The target was a helix-turn-helix protein from Hyphomicrobiales, or possibly one domain of it.

Target sequence: MKLTQWRLTQIKTLTECAALFGLASARTYQRYETGETRADADLVEVIARRTDGQVTATDMHDTRLDWLKVNRPEKFPEAAE

Starting antibody Fv, with each chain numbered sequentially: VH: EVQLVQSGAEVKKPGESLKISCRGSGYTFTFNHIGWVRQMPGKGLEWMGIIYPGNGNTRYSPSFQGQVTISADKSINTAYLQWSSLKASDTAMYYCARATFDLYNGERKTDYWGQGTLVTVSS VL: DIQMTQSPSSLSASVGDRVTITCRASQSIGTSLNWYQQKPGKTPKLLIYAASRLQSGVPSRFSGSGSGTDFTLTISSLQPEDFATYYCQQDFGSPEISFGQGTKVEIK

All structures, and all verdicts on whether a mutation helped, hurt or preserved binding, were computed rather than measured.

The first mutant, VL Phe92Trp in CDR-L3, was predicted to be neutral. Neither it nor the starting antibody could be placed on the target with confidence, so the larger ring had no contacts to compare. The starting design remained the parent sequence.

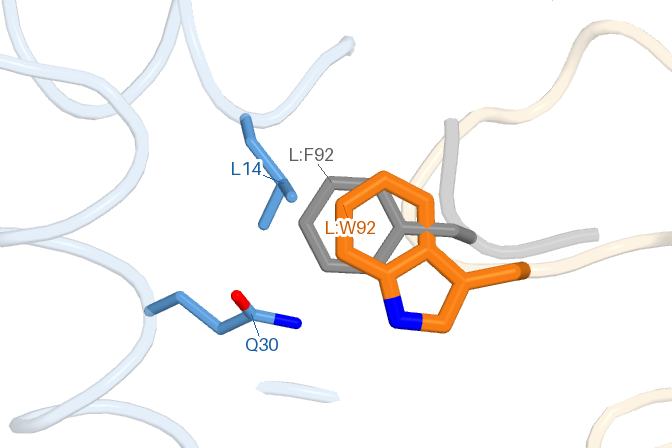
VL Phe92Trp is shown near target Leu14 and Gln30, with the old side chain gray, the new one orange and target residues blue. Here and below, any dashes link polar atoms that lie close in one sampled model; the text counts only contacts that most of the models share.

VH Ile50Met, Tyr52Ser and Phe101Val together were inferior by the score and were dropped. They removed aromatic rings from CDR-H2 and CDR-H3, but with the binding mode still uncertain, no contact could account for the decline.

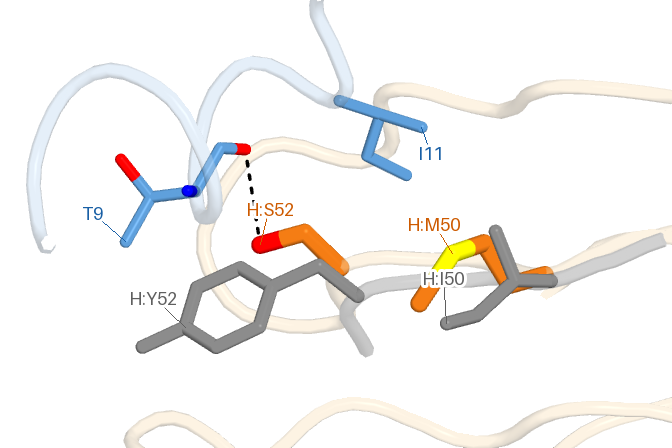
VH Tyr52Ser and Ile50Met are shown with target Thr9 and Ile11.

VH His33Glu and Phe101Ile with VL Gly30Leu were predicted to strengthen binding, and a well-defined complex emerged. VH Glu33 in CDR-H1 lay against target Leu8, and VH Ile101 nestled against Thr4, Arg7 and Leu8 on the same helix. VL Leu30 in CDR-L1 reached target Arg27, offering a nonpolar surface that glycine lacked. Better packing was a plausible cause, though no single mutation could be credited. This mutant became the parent sequence.

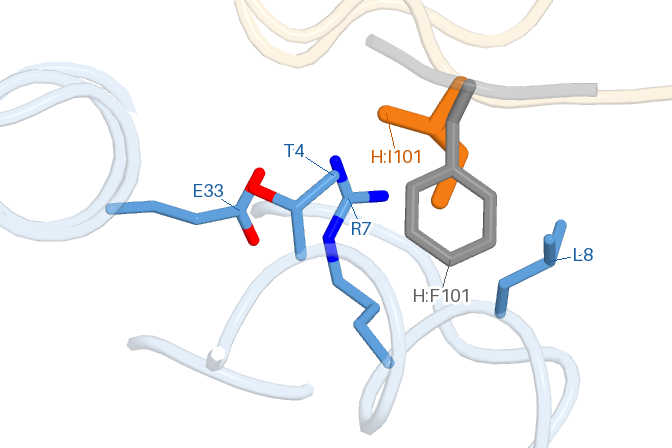
VH Phe101Ile is shown with target Thr4, Arg7, Leu8 and Glu33, with the earlier antibody overlaid on the mutant's pose.

Combining VH Tyr52Val and Arg59Met with VL Leu30Tyr gave a predicted loss. VH Tyr52 had hydrogen-bonded to target Gln5 and covered Leu8, Thr9 and Ile11, whereas valine reached only Thr9. Methionine kept VH Arg59's packing against target Ile11, but not its hydrogen bond to that residue's backbone or its salt bridge with Glu16. VL Tyr30 still met target Arg27. The antibody shifted, and CDR-H3 traded backbone hydrogen bonds to target Arg7 and Gln30 for new packing, apparently a poor exchange. The parent sequence was kept.

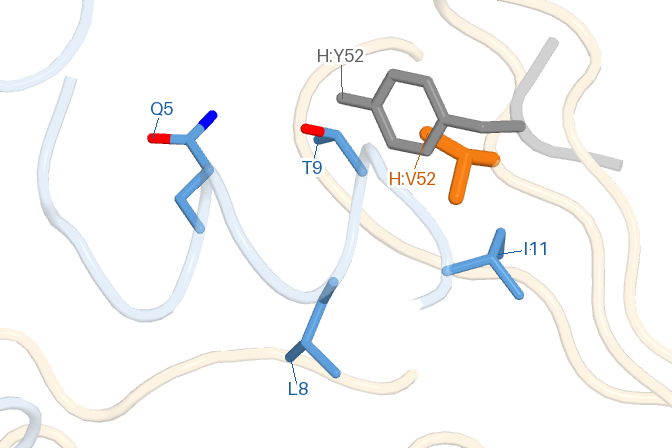
VH Tyr52Val is shown with target Gln5, Leu8, Thr9 and Ile11.

With VH Tyr52Phe, Arg59Leu and Ile101Ala, the antibody was much less likely to bind, by the model, and was set aside. No reliable complex remained. Phenylalanine lacked the hydroxyl for target Gln5, leucine could not pair with Glu16, and alanine offered little to the helix around Leu8. Any of these could have contributed.

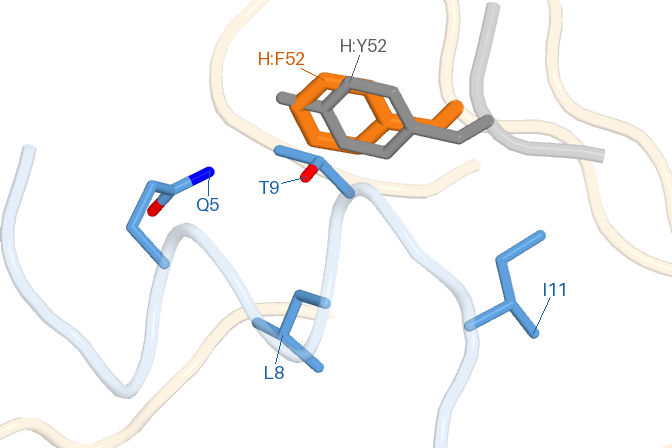
VH Tyr52Phe is shown with target Gln5, Leu8, Thr9 and Ile11.

VH Asn55Gln paired with VL Ser32Arg was predicted to be strongly deleterious, leaving the placement uncertain and the parent sequence unchanged. VH Asn55 had hydrogen-bonded to the backbone of target Thr9, and a longer amide may have overshot. VL Ser32 had only grazed target Leu14, where a bulky, charged arginine may also have fitted badly.

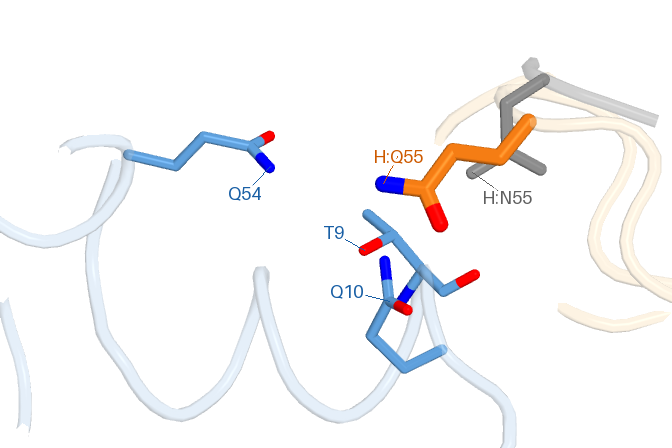
VH Asn55Gln is shown with target Thr9, Gln10 and Gln54, with the mutant overlaid on the parent's pose.

On its own, VH Asn57Phe was predicted to weaken binding greatly and was rejected. This CDR-H2 asparagine had also hydrogen-bonded to the backbone of target Thr9. Phenylalanine could not make that bond, and the model no longer settled on a complex, suggesting that the site needed a small polar group.

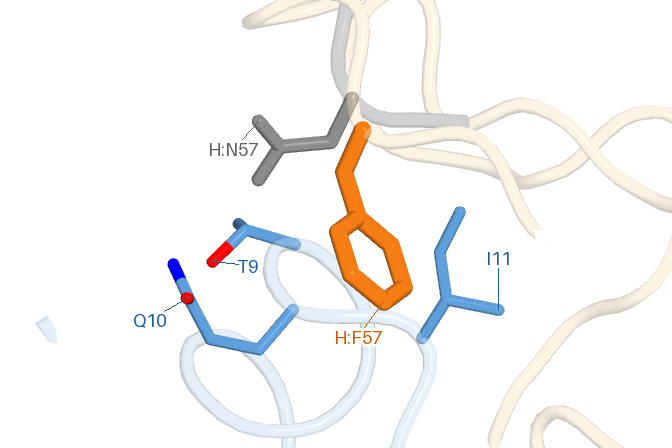
VH Asn57Phe is shown with target Thr9, Gln10 and Ile11, with the mutant overlaid on the parent's pose.

VH Asn105Thr in CDR-H3 brought a large predicted gain and entered the parent sequence. Both residues hydrogen-bonded to target Gln30 through their own backbone, and the only addition was elsewhere, where VH Glu33 now packed against target Ile11. The contacts did not explain so large an effect, though a small, branched side chain may have steadied the loop.

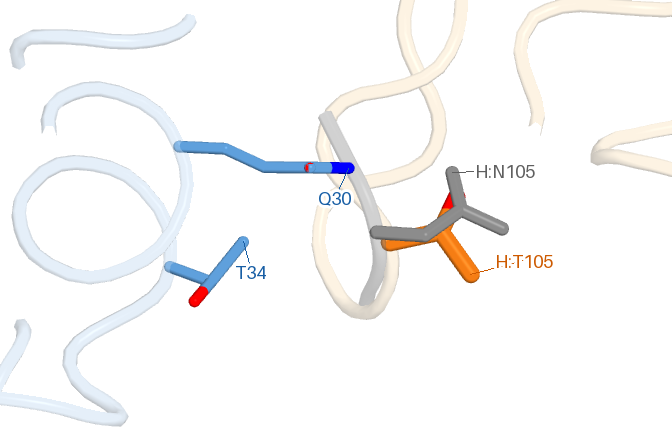
VH Asn105Thr is shown with target Gln30 and Thr34.

The pair VH Arg59Gly and Tyr104Trp was far inferior by the score and was not adopted. Glycine hardly reached target Ile11, giving up arginine's packing and backbone hydrogen bond there, along with the salt bridge to Glu16. In CDR-H3, VH Tyr104 had hydrogen-bonded to target Asn71, while tryptophan found no lasting partner. Stripping the arginine looked the costlier change, but it was not tested alone.

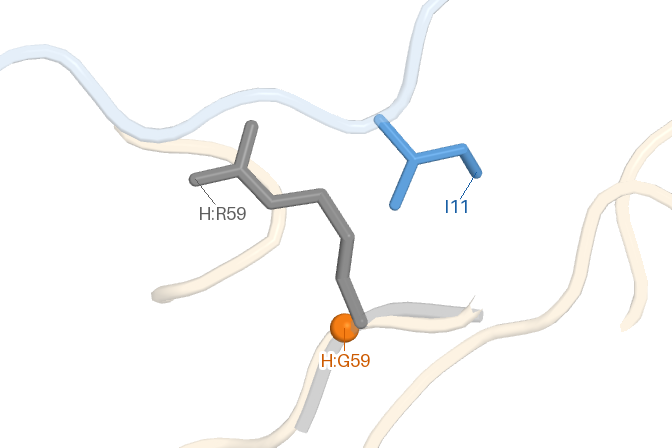
VH Arg59Gly is shown with target Ile11, with the parent overlaid on the mutant's pose.

For VH Glu33Met with Arg108Lys, the prediction was a large loss, so the parent sequence stood. Methionine kept contact with target Leu8 but not Ile11. Lysine gained packing on Leu8, yet lost arginine's hydrogen bond to the backbone of target Lys12 and still held a positive charge near Arg7. The antibody moved, and VH Phe31 and Tyr52 lost their hydrogen bonds to target Gln5. Fresh packing by VH Asn57 and VL Phe92 evidently did not compensate.

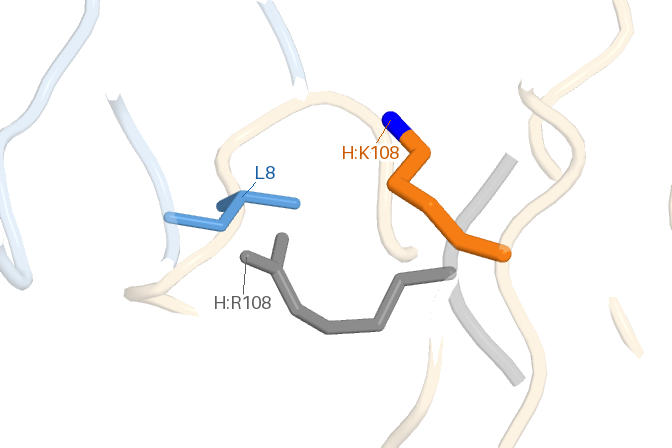
VH Arg108Lys is shown with target Leu8, with the parent overlaid on the mutant's pose.

VH Phe31Arg, Ile101Arg and Tyr104Phe made the antibody far less likely to bind, by the model, and were discarded. The complex became ill-defined. Arginine at VH 101 would have brought a positive charge into a packing site beside target Arg7, a likely source of repulsion. VH Phe31 had bonded to target Gln5 only through its backbone, while the change at VH 104 removed the hydroxyl that met Asn71.

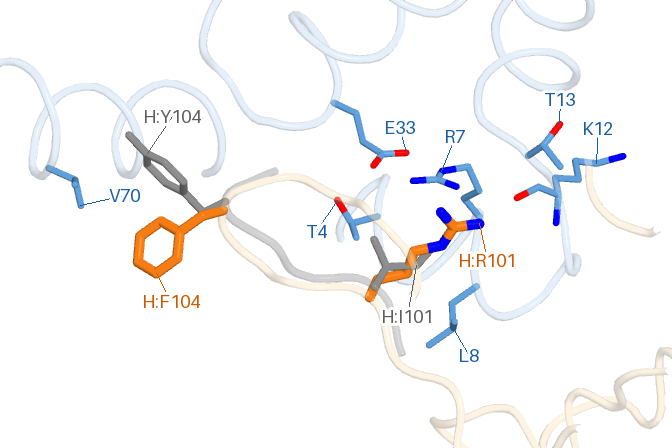
VH Ile101Arg and Tyr104Phe are shown with target Thr4, Arg7, Leu8, Glu33 and Val70, with the mutant overlaid on the parent's pose.

Together, VH Asn57Val, Ile101Phe and Tyr104Ile were predicted to be highly deleterious, and none was retained. No dependable placement was found. Valine could not replace asparagine's bond to target Thr9, nor isoleucine the tyrosine's bond to Asn71. The ring restored at VH 101 may also have been too bulky for the surface formed by target Thr4, Arg7 and Leu8.

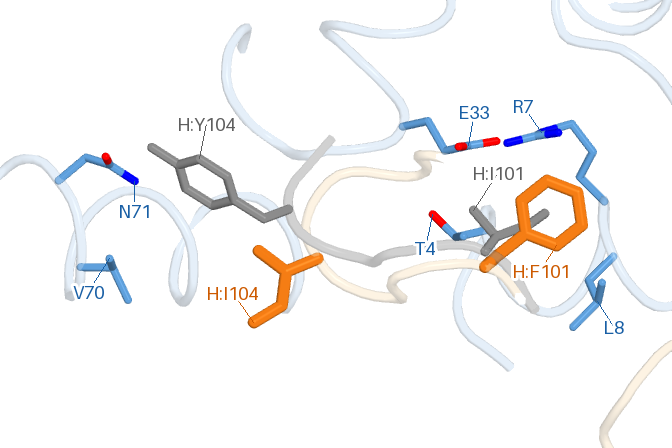
VH Ile101Phe and Tyr104Ile are shown with target Thr4, Arg7, Leu8, Glu33, Val70 and Asn71.

VH Asn32Met and Thr100Leu with VL Leu30Gly were predicted to weaken binding sharply and went no further. The larger VH side chains gained nothing at target Leu8, which the originals had only brushed. Glycine gave up VL Leu30's packing against target Ala26 and Arg27, perhaps removing a support for the light chain. VH Asn57 gained contact with target Ile11, but VH Glu33, Ile101 and Arg108 lost their hold on Ile11, Arg7 and Lys12, respectively.

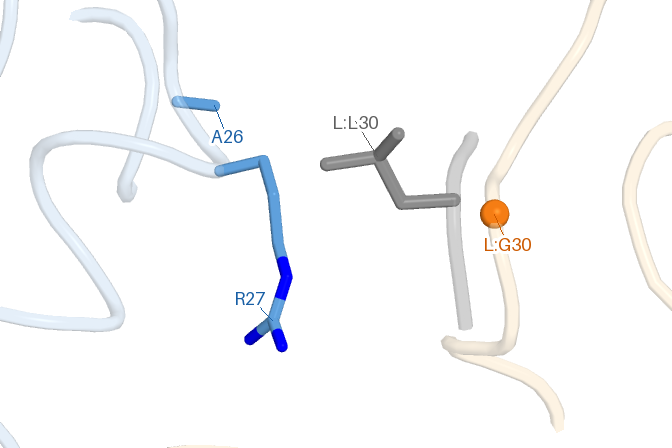
VL Leu30Gly is shown with target Ala26 and Arg27.

A mutant carrying VH Ile51Val, Tyr52Leu and Thr105Ile was far inferior by the score, lacked a trustworthy complex and was passed over. VH Ile51 had been marginal to target Ile11, and VH Thr105 had bonded through its backbone. The most evident cost was therefore VH Tyr52, since leucine offered neither a broad ring nor a hydroxyl for target Gln5, though the other mutations may have shared the blame.

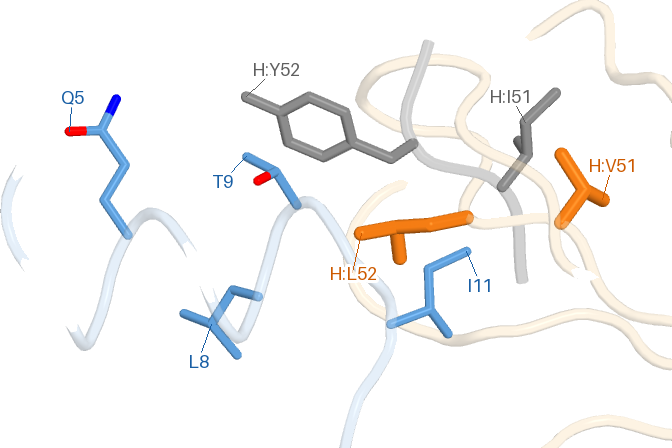
VH Tyr52Leu and Ile51Val are shown with target Gln5, Leu8, Thr9 and Ile11.

Introducing VH Tyr104Thr and Gly106Tyr produced a large predicted loss, and the parent sequence stayed. Threonine lost the bond to target Asn71. The new tyrosine packed against target Thr4 and Thr34, but glycine's backbone hydrogen bond to Arg7 disappeared. VH Ile101 also came away from target Arg7, and VH Leu103 from Thr4. The added bulk had probably disturbed the close approach of CDR-H3 to the helix.

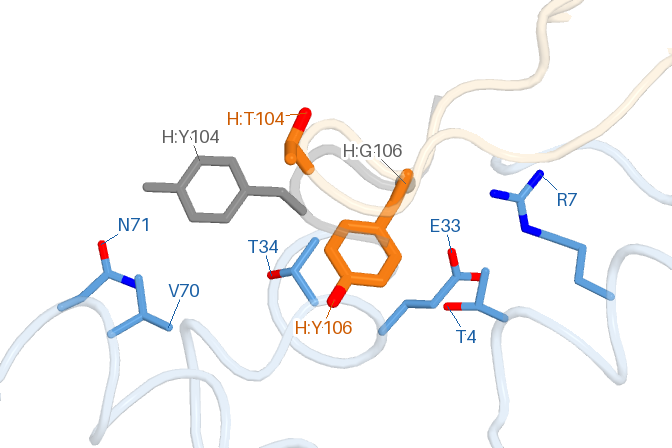
VH Gly106Tyr and Tyr104Thr are shown with target Thr4, Arg7, Glu33, Thr34, Val70 and Asn71.

VH Tyr104Ala with VL Asp91Gly was predicted to be beneficial and became the parent sequence. Alanine gave up the hydrogen bond to target Asn71 and only skimmed Thr34, while VL 91 in CDR-L3 stayed at the fringe of target Thr13. These contacts did not explain the gain, and neither mutation was tested alone. The bond to Asn71 was evidently dispensable here, suggesting that earlier losses involving VH 104 owed much to the accompanying mutations.

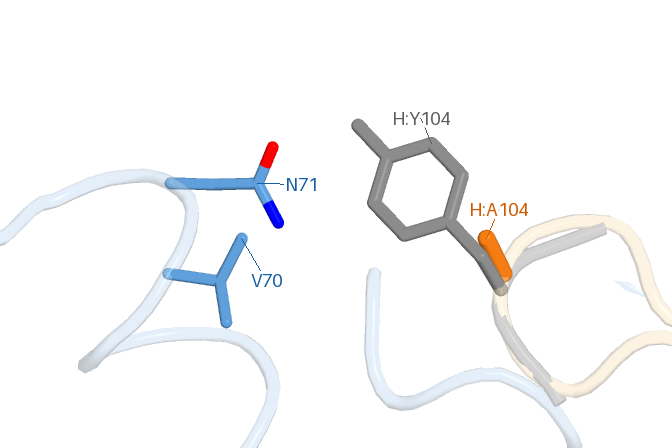
VH Tyr104Ala is shown with target Val70 and Asn71.

VH Asn55Thr plus Thr105Tyr was predicted to weaken binding substantially and was not carried forward. The shorter threonine at VH 55 lost the hydrogen bond to the backbone of target Thr9. Tyrosine at VH 105 preserved the bond to target Gln30, but VH Glu33 lost the Ile11 packing that had arrived with Thr105. Either change could have been responsible.

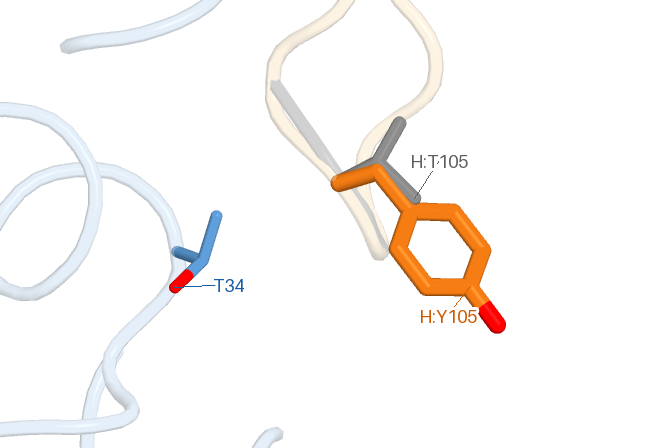
VH Thr105Tyr is shown with target Thr34.

VH Phe31Asp in CDR-H1 left predicted binding about the same, and phenylalanine was retained. Both residues hydrogen-bonded to target Gln5 through their backbone, which probably explained why such different side chains were interchangeable.

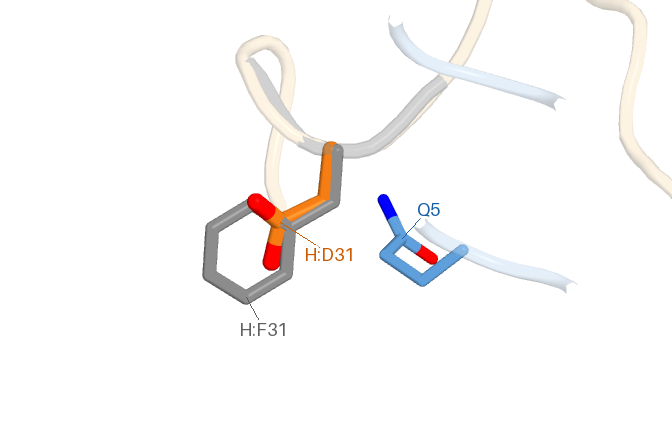
VH Phe31Asp is shown with target Gln5.

The best design carried VH His33Glu, Phe101Ile, Tyr104Ala and Asn105Thr with VL Gly30Leu and Asp91Gly. It was far superior to the starting antibody by the score and had a confidently modelled interface.

Final sequence: VH: EVQLVQSGAEVKKPGESLKISCRGSGYTFTFNEIGWVRQMPGKGLEWMGIIYPGNGNTRYSPSFQGQVTISADKSINTAYLQWSSLKASDTAMYYCARATIDLATGERKTDYWGQGTLVTVSS VL: DIQMTQSPSSLSASVGDRVTITCRASQSILTSLNWYQQKPGKTPKLLIYAASRLQSGVPSRFSGSGSGTDFTLTISSLQPEDFATYYCQQGFGSPEISFGQGTKVEIK

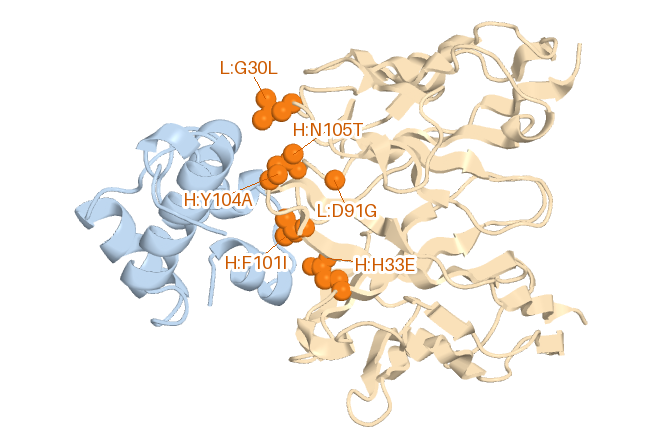
The whole final complex is shown with the target pale blue, the antibody pale orange and side chains that differ from the start as orange spheres.

The predictions favored a VH-led grip on the target helix from Thr4 to Gln10 and the loop after it. Packing came from medium-sized aliphatic residues at VH 50, 101 and 103, with VH Glu33 against target Leu8 and Ile11. CDR-H2 was best left with precise polar groups: tyrosine at VH 52 to cover that patch and bond to target Gln5, asparagines at VH 55 and 57 for the Thr9 backbone, and arginine at VH 59 for Ile11 and Glu16.

In CDR-H3, the model preferred small residues at VH 104 to 106, most clearly threonine at 105, with VH Glu107 bonding to target Gln30 and VH Arg108 to the Lys12 backbone. VL Leu30 and Phe92 added packing at target Arg27 and Ala26. The predictions argued against trading CDR-H2 hydrogen bonds for nonpolar side chains, adding bulk at VH 105 or 106, and placing a ring or positive charge at VH 101. Apart from VH Asn105Thr and Asn57Phe, these preferences rested on combined mutations or modelled contacts and were correspondingly less certain.